Mutating a nanobody against a NUDIX hydrolase

The target is a NUDIX hydrolase from Euryhalocaulis.

Target sequence: MADADEGYLMLETVKQLWPTREKLTGPAITQAGVIPYAVKDGVAVYLLVTSRRTGRWIFPKGGCDAGESAPECAAREAREEAGVEGEVTGPAVGFYRDRKVHPMRRKLIEVAMYPLRVSEQLEDWPEKDERQRHWATLEEARKLLTTPGLFELVERAEEHILAAHEASGAGHQA

Starting nanobody, numbered sequentially along the chain: EVQLVESGGGVVQPGGSLRLSCVASRISDSYTSMAWYRQTPGNQRDWLATINAIGITEYADSVKGRFTVSRDNAKNTVYLQMNSLRPEDTALYYCRDIVGQYWGQGTLVTVSS

Backbone model:
């Protein structure tokens, strides 16, 4: 029990013991996703998009192209799905799992999530007519994000984002 | 339960202006994102503009440059300033709390000579 008294270790153990998912075919497909953010007046906001099939609020994500790193993939998906450009500002904050419904079969995906500081918001982008986008505070994201594990990644990202913003001092030194 | 009350609709000539208001009753969360829609008889509601809790806005192409959304969080109020109005802007205008998915009752705008 000494090795398992950390919150993360207990959570992982309970996770593996509790939900027995129905068996899905094959290993999980790894994708890259992005948590696009901005900080305005000391408040972080996050750019969410709707999924194309179900209309659920999620973050931009997709499979990486050949030769593309996961951070590069995350940035490309942000532009394609949400119409934003910026800089990936850290390593993946974590992963979440979701189900991708393909016409022929269901697959489990695992998405590594990267924080991206938005520097430009485009008025036209590839998936504008297929997805809504919405800038949400953490409180709004808590209510909108229903995929298990996804909101917790935003929570984790916010702690890092706000700490980095405070340390920069750019907005406070004027 | 949250109630949204739109006001400021009326009759105006083409080229005129109106300012719509949306007051949220019993909303305690001033960080709620709000949107404006409009509807003509027999049609779906069309999205016009959204403003998030910290003032970031987005507009439909049909109204960009003519309509401006703004908010006063101290009053729990969101505004739609409509300029250069055209007859095709005649509609029932609604505000919506996107997070809670609540609608107001609507306010009628008529643009006619």
């Amino acid at each position: 029990m000494a090795d398992a008294d950390e919150g993360y270790l207990m959570l992982e153990t309970v996770k593996q013991l509790w939900p027995t998912r129905e068996k899905l075919t094959g290993p999980a497909i790894t994708q890259a996703g992005v948590i696009p953010y901005a900080v305005k007046d000391g408040v972080a906001v996050y750019l969410l998009v709707t999924s194309r099939r179900t209309g659920r609020w999620i973050f931009p994500k997709g499979g990486c192209d050949a030769g593309e790193s996961a951070p590069e993939c995350a940035a490309r998906e942000a532009r394609e799905e949400a119409g934003v450009e910026g800089e990936v500002t850290g390593p993946a904050v974590g992963f979440y799992r979701d189900r991708k419904v393909h016409p022929m079969r269901r697959k489990l995906i695992e998405v590594a999530m990267y924080p991206l500081r938005v520097s430009e918001q485009l008025e036209d982008w590839p998936e504008k007519d297929e997805r809504q986008r919405h800038w949400a505070t953490l409180e709004e994201a808590r209510k909108l994000l229903t995929t298990p594990g996804l909101f917790e990644l935003v929570e984790r990202a916010e702690e890092h984002i706000l700490a980095a913003h405070e340390a920069s001092g750019a907005g406070h030194q004027a | 339960e949250v109630q949204l009350v739109e006001s400021g609709g009326g009759v105006v000539q083409p080229g005129g202006s109106l300012r719509l208001s949306c007051v949220a009753s019993r909303i305690s969360d001033s960080y709620t994102s709000m949107a404006w829609y409009r509807q003509t008889p027999g049609n779906q509601r069309d999205w016009l503009a959204t403003i998030n809790a910290i003032g970031i806005t987005e507009y439909a192409d049909s109204v960009k440059g003519r309509f401006t959304v703004s908010r006063d969080n101290a009053k729990n109020t969101v505004y739609l300033q409509m300029n250069s109005l055209r007859p095709e802007d005649t509609a029932l205008y609604y505000c919506r709390d996107i997070v809670g998915q609540y609608w107001g009752q609507g306010t009628l705008v008529t643009v006619s000579s």

All structures and binding effects here are computed predictions, not measurements.

Problem. How does I56M, in the binder's CDR2 loop, compare with the starting design?

Solution. Predicted affinity is far higher. The starting nanobody cannot be placed reliably on the target, whereas Met56 settles against target Lys40, Val45 and Trp135. It probably reaches this largely nonpolar patch better than the shorter, branched isoleucine. This design becomes the template, the best so far, on which further mutations are made.

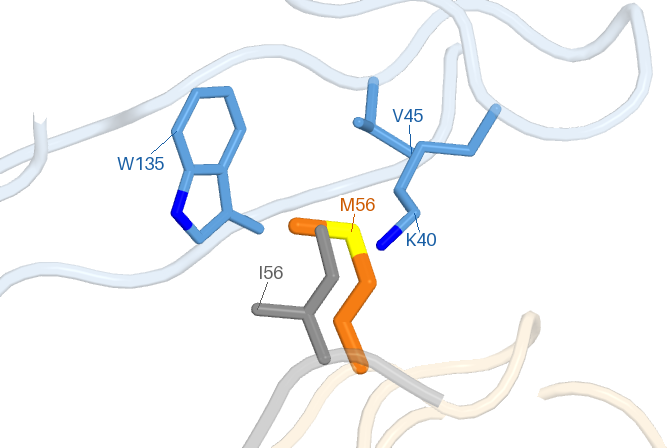
I56M beside target Lys40, Val45 and Trp135, with the old side chain gray, the new one orange and target residues blue. Each close-up shows one of several predicted models, with close polar atoms joined by dashes; the discussion ignores those that don't recur across predictions.

Problem. What does D29Y/T50Q/E58K/V99Y, spanning all three CDRs, do to the template?

Solution. It is expected to hurt greatly, and no dependable complex emerges. In the template, binder Asp29 and Glu58 form salt bridges with target Lys143 and Arg133, Thr50 grazes target His134, and Val99 rests on target Glu140, Lys143 and Leu144. Lost charge pairing or added bulk could be responsible, but no single mutation can be blamed.

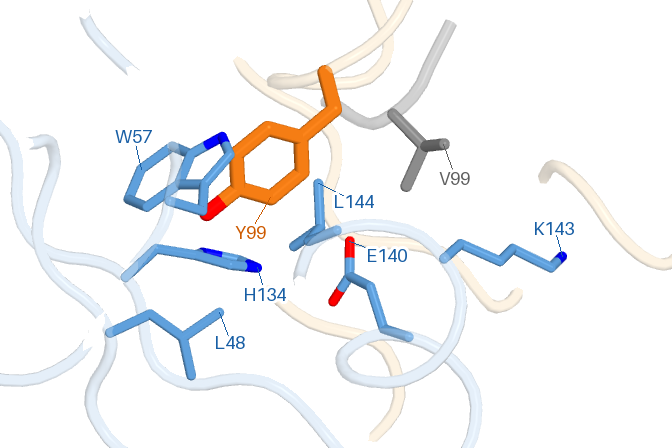
V99Y overlaid on the template's pose, near target Glu140, Lys143 and Leu144.

Problem. How does S33A in CDR1 fare?

Solution. The modelled interaction gets weaker. Binder Ser33 hydrogen-bonds to target His134 and Glu140, while alanine offers only a backbone bond to Glu140. New hydrogen bonds from binder Ala53 and Glu58 do not compensate, suggesting that the serine hydroxyl matters.

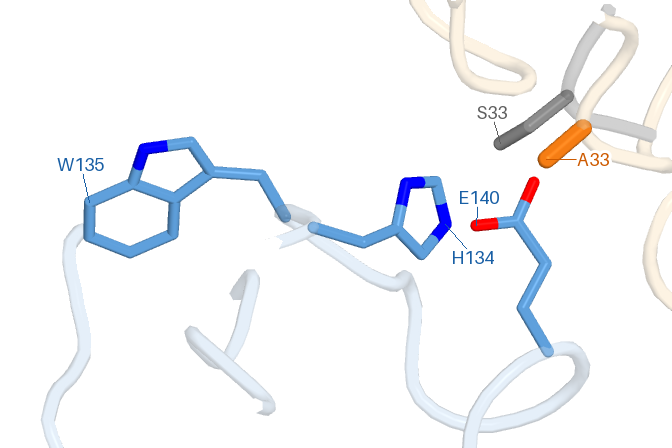
S33A with target His134, Trp135 and Glu140.

Problem. What follows from G100S in CDR3?

Solution. Predicted affinity is about the same. Neither glycine nor serine makes lasting contact with the target, so the added hydroxyl presumably has no partner there. The template keeps Gly100.

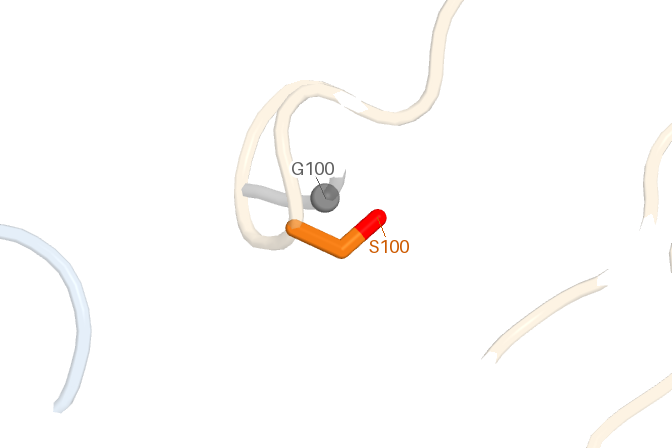
G100S, with no target residue near enough to draw.

Problem. What happens when I54F puts an aromatic ring in CDR2?

Solution. The design is inferior by the score. Binder Ile54 lies against target Val45, and phenylalanine also reaches Lys40 and Val43. Elsewhere, despite other added contacts, binder Asp61 comes close to target Asp129. Repulsion between these acids may offset the wider packing.

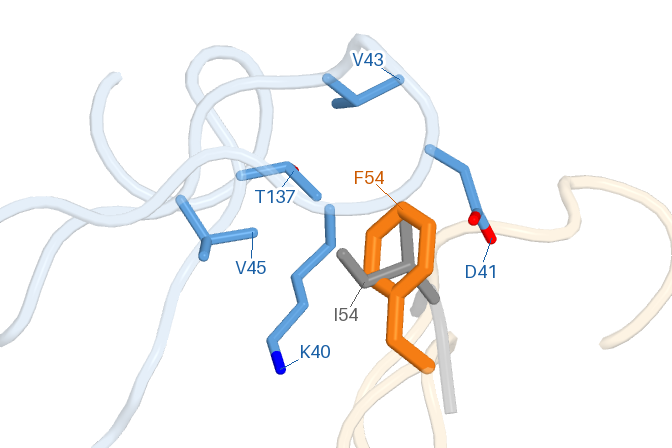
I54F near target Lys40, Val43 and Val45.

Problem. How does Y31P/E58N/I98L/Q101G, spread across the three CDRs, compare?

Solution. It is expected to help and becomes the template. Binder Asn58 trades glutamate's salt bridge with target Arg133 for hydrogen bonds to Gln121 and Arg133. Where binder Ile98 only brushed the target, Leu98 nestles against target Trp57 and His134. Binder Thr32 also gains a hydrogen bond to target Glu140. Positions 31 and 101 have no stable contacts before or after, so 58 and 98 seem the likelier contributors, though this design cannot separate them.

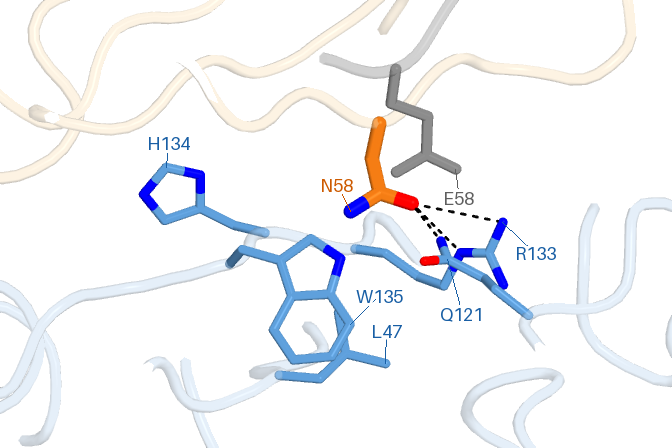
E58N with target Gln121, Arg133 and Trp135.

Problem. What is the effect of T32A/S33G/A53I/N58S in CDR1 and CDR2?

Solution. Predicted affinity is lower. Binder Ala32 loses threonine's hydrogen bond to target Glu140, and Gly33 retains only its backbone bond to that residue. Binder Ser58 still bonds to target Gln121 but no longer to Arg133, while Ile53 merely skims target Thr137 and Glu140. The thinner hydrogen-bond network is a plausible cause, with each mutation's share unknown.

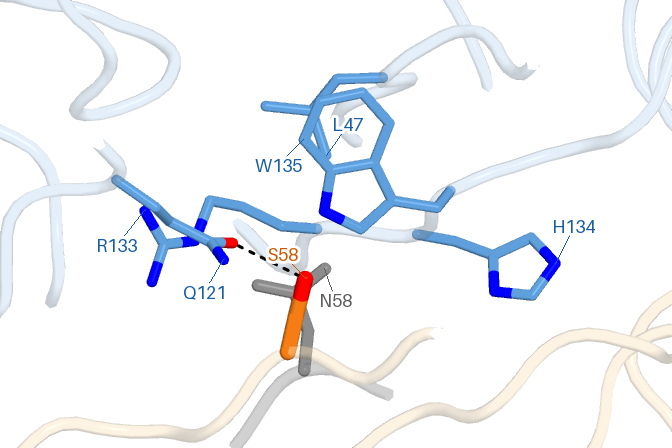
N58S near target Gln121 and Arg133.

Problem. S33T keeps the CDR1 hydroxyl and adds a methyl group. What results?

Solution. The modelled interaction gets much weaker. Binder Ser33 fits against target His134 and bonds to both it and Glu140, but with threonine the nanobody finds no convincing position. A hydroxyl is apparently not enough, and the site may be too tight for a branch.

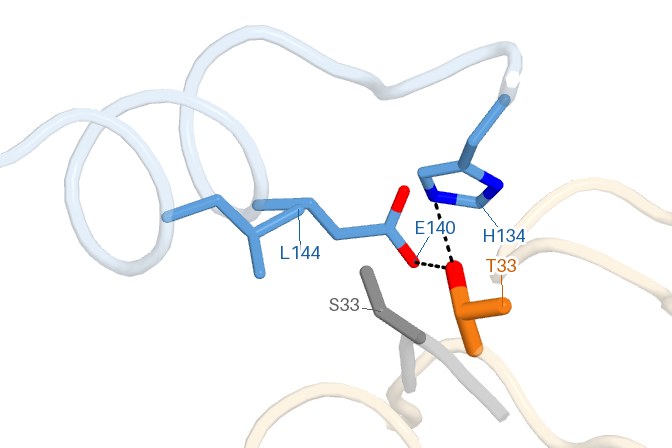
S33T beside target His134, Glu140 and Leu144.

Problem. What happens when N58E restores the original CDR2 glutamate?

Solution. This design is far inferior by the score. Glu58 regains the salt bridge to target Arg133 and bonds to Gln121, yet binder Thr32 lets go of target Glu140, and binder Tyr37 loses its hydrogen bond to target Gln132. The longer, charged side chain may shift the whole interface. This isolates Asn58 as valuable in the present template.

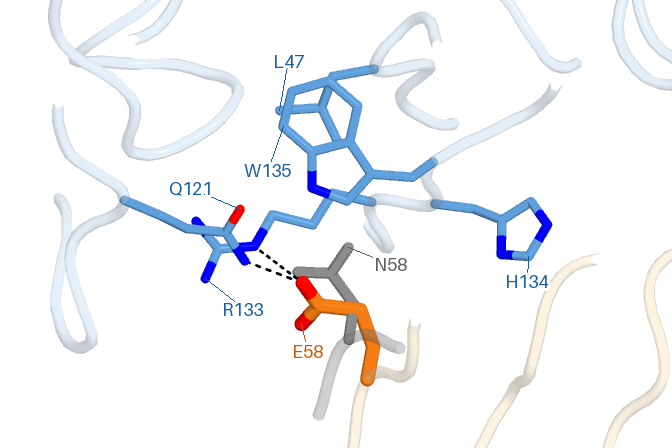
N58E with target Gln121, Arg133 and His134.

Problem. How does I51L, an exchange of isomers in CDR2, turn out?

Solution. It is expected to hurt badly. Binder Ile51 has only glancing contact with target His134, and leucine has no steady partner. Binder Thr32 loses its hold on target Glu140 and Ser33 its packing against His134, although binder Ile54 and Val99 gain contacts. Ile51 may therefore act indirectly, by supporting the shape of the loops.

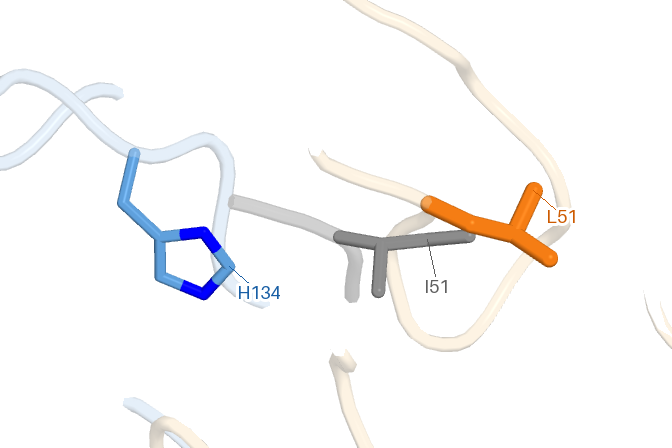
I51L next to target His134.

Problem. What does S33R, placing a positive charge in CDR1, do?

Solution. Predicted affinity is much lower, and the complex cannot be modelled with confidence. Arginine could in principle pair with target Glu140, but it probably cannot fit where the small serine bonds to both Glu140 and His134.

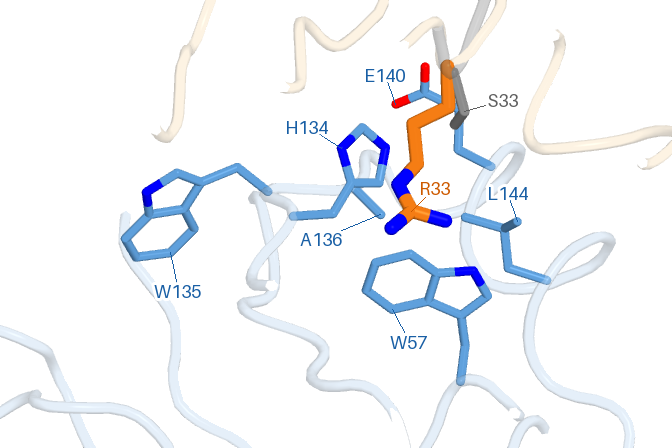
S33R overlaid on the template's pose, among target Trp57, His134, Glu140 and Leu144.

Problem. How does S33H/N52H/N58D/L98V, involving every CDR, fare?

Solution. By the score it is far inferior, with no reliable binding arrangement. All four replaced residues make contacts in the template: Ser33 with target His134 and Glu140, Asn52 with target Trp135, Asn58 with target Gln121 and Arg133, and Leu98 with target Trp57 and His134. Crowding at position 33 would fit the earlier results, but any of the mutations could contribute.

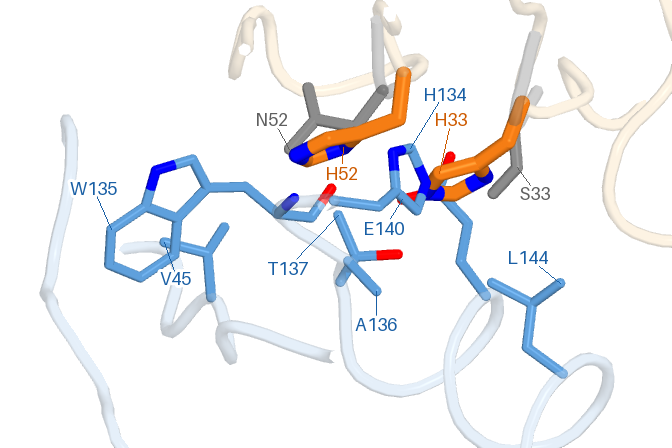
S33H/N52H overlaid on the template's pose, near target His134, Trp135 and Glu140.

Problem. What comes of L98F in CDR3?

Solution. The modelled interaction gets far weaker. Phenylalanine meets target Trp57 and His134 just as leucine does, but binder Thr32 and Ser33 lose contacts with target Glu140 and His134, and binder Asp61 nears the like-charged target Asp124. The larger ring may push the nanobody out of its close fit.

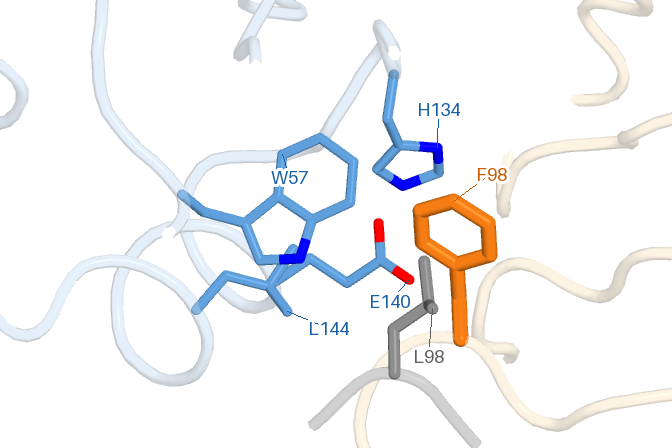
L98F with target Trp57, His134, Glu140 and Leu144.

Problem. How does A53I in CDR2 perform on its own?

Solution. It is superior by the score and becomes the template. Binder Ile53 keeps alanine's backbone hydrogen bond to target Glu140 and adds packing against that residue, which seems to outweigh the loss of binder Thr32's hydrogen bond to it. Even glutamate has methylene groups on which a nonpolar side chain can rest. The earlier combination containing A53I concealed this benefit.

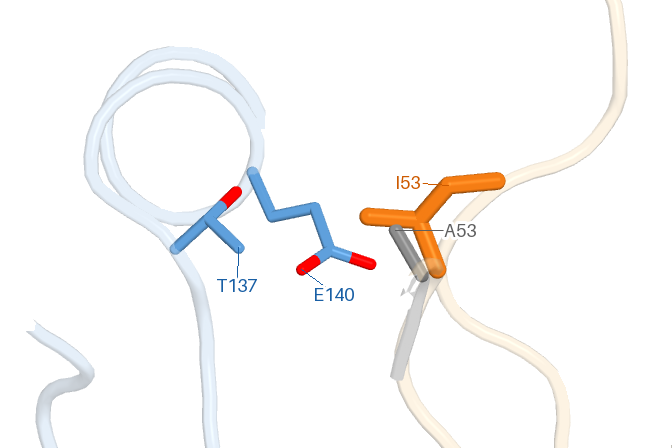
A53I beside target Thr137 and Glu140.

Problem. What is the effect of N58R in CDR2?

Solution. Predicted affinity is far lower. Binder Arg58 lies against target Arg133 and bonds to its backbone, but asparagine's bond to target Gln121 disappears, as do binder Tyr37's contacts with target Gln132. Since glutamate also fares poorly here, excess length or charge of either sign is a likelier explanation than repulsion alone.

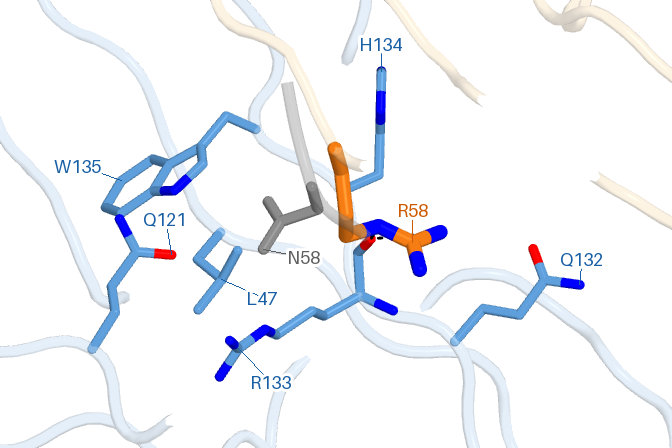
N58R near target Gln121, Gln132 and Arg133.

Problem. D29L swaps a CDR1 acid for a nonpolar residue. What happens?

Solution. The mutation is expected to hurt severely, leaving the nanobody's placement uncertain. Binder Asp29 makes only marginal contact with target Lys143 in this template, though it formed a salt bridge earlier. Charge attraction or loop shape may matter, but the contacts do not explain so large a loss.

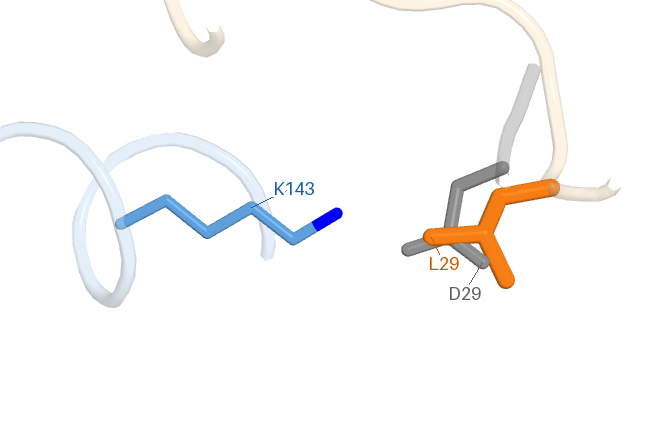
D29L next to target Lys143.

Problem. How does M56W in CDR2 compare with the template?

Solution. The modelled interaction is essentially unchanged. Tryptophan covers target Lys40, Val45 and Trp135, as methionine does, and extends to Ala38. This patch seems to accept a larger nonpolar group without rewarding it, and the template keeps Met56.

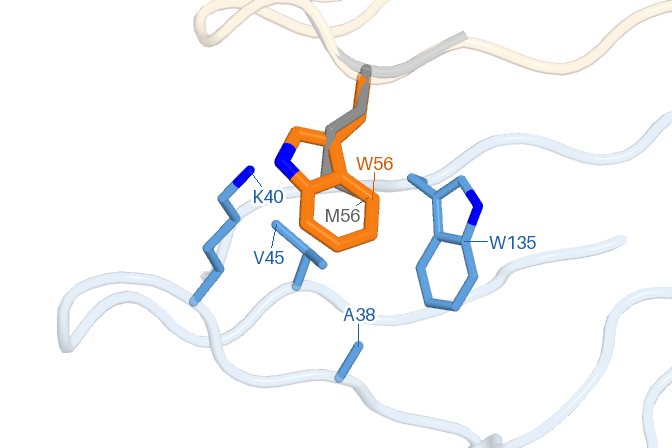
M56W with target Ala38, Lys40, Val45 and Trp135.

Problem. What does L98K in CDR3 do?

Solution. The design is far inferior by the score and yields no trustworthy complex. Binder Leu98 sits against the rings of target Trp57 and His134, where lysine would probably have to bury a charge that prefers water.

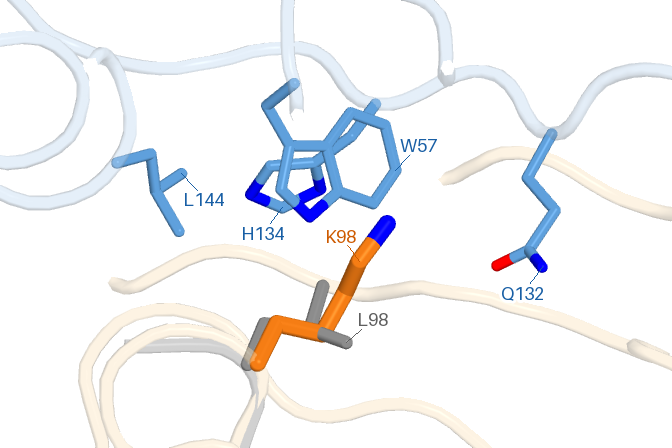
L98K overlaid on the template's pose, near target Trp57, Gln132, His134 and Leu144.

The best design overall carries Y31P/A53I/I56M/E58N/I98L/Q101G. Its predicted affinity is far higher than that of the starting nanobody, and its interface is modelled with confidence.

Final sequence: EVQLVESGGGVVQPGGSLRLSCVASRISDSPTSMAWYRQTPGNQRDWLATINIIGMTNYADSVKGRFTVSRDNAKNTVYLQMNSLRPEDTALYYCRDLVGGYWGQGTLVTVSS

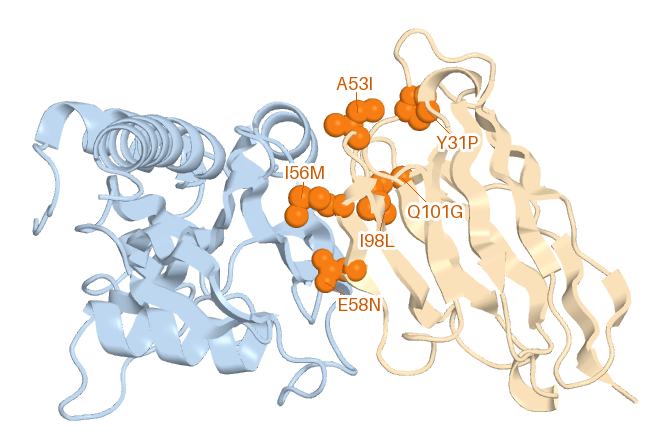
The final complex, with the target pale blue, the binder pale orange and side chains that differ from the start as orange spheres.

The predictions favor a binder that follows the target strand from Gln132 to Trp135, and the nearby helix bearing Glu140, with compact polar side chains. Binder Ser33 links target His134 and Glu140, and binder Asn58 links target Gln121 and Arg133. Binder Thr50 and Asn52 bond to the strand's backbone, though neither is tested alone.

Around this polar center, the predictions favor well-fitted nonpolar residues: methionine or tryptophan at 56 for target Lys40, Val45 and Trp135, leucine at 98 for target Trp57 and His134, and isoleucine at 53 for target Glu140. Binder Val99 covers target Lys143 and Leu144. The framework adds modelled but untested contacts, with Tyr37 and Trp47 meeting target Gln132, and Asp61 and Lys64 pairing with target Lys128 and Glu123.

In the binder, the predictions argue against replacing Ser33, putting long charged residues at 58, or placing phenylalanine or lysine at 98. They also favor keeping Asp29 and Ile51 despite their faint contacts. An added salt bridge or wider packing is not expected to help if it unsettles the rest of the interface.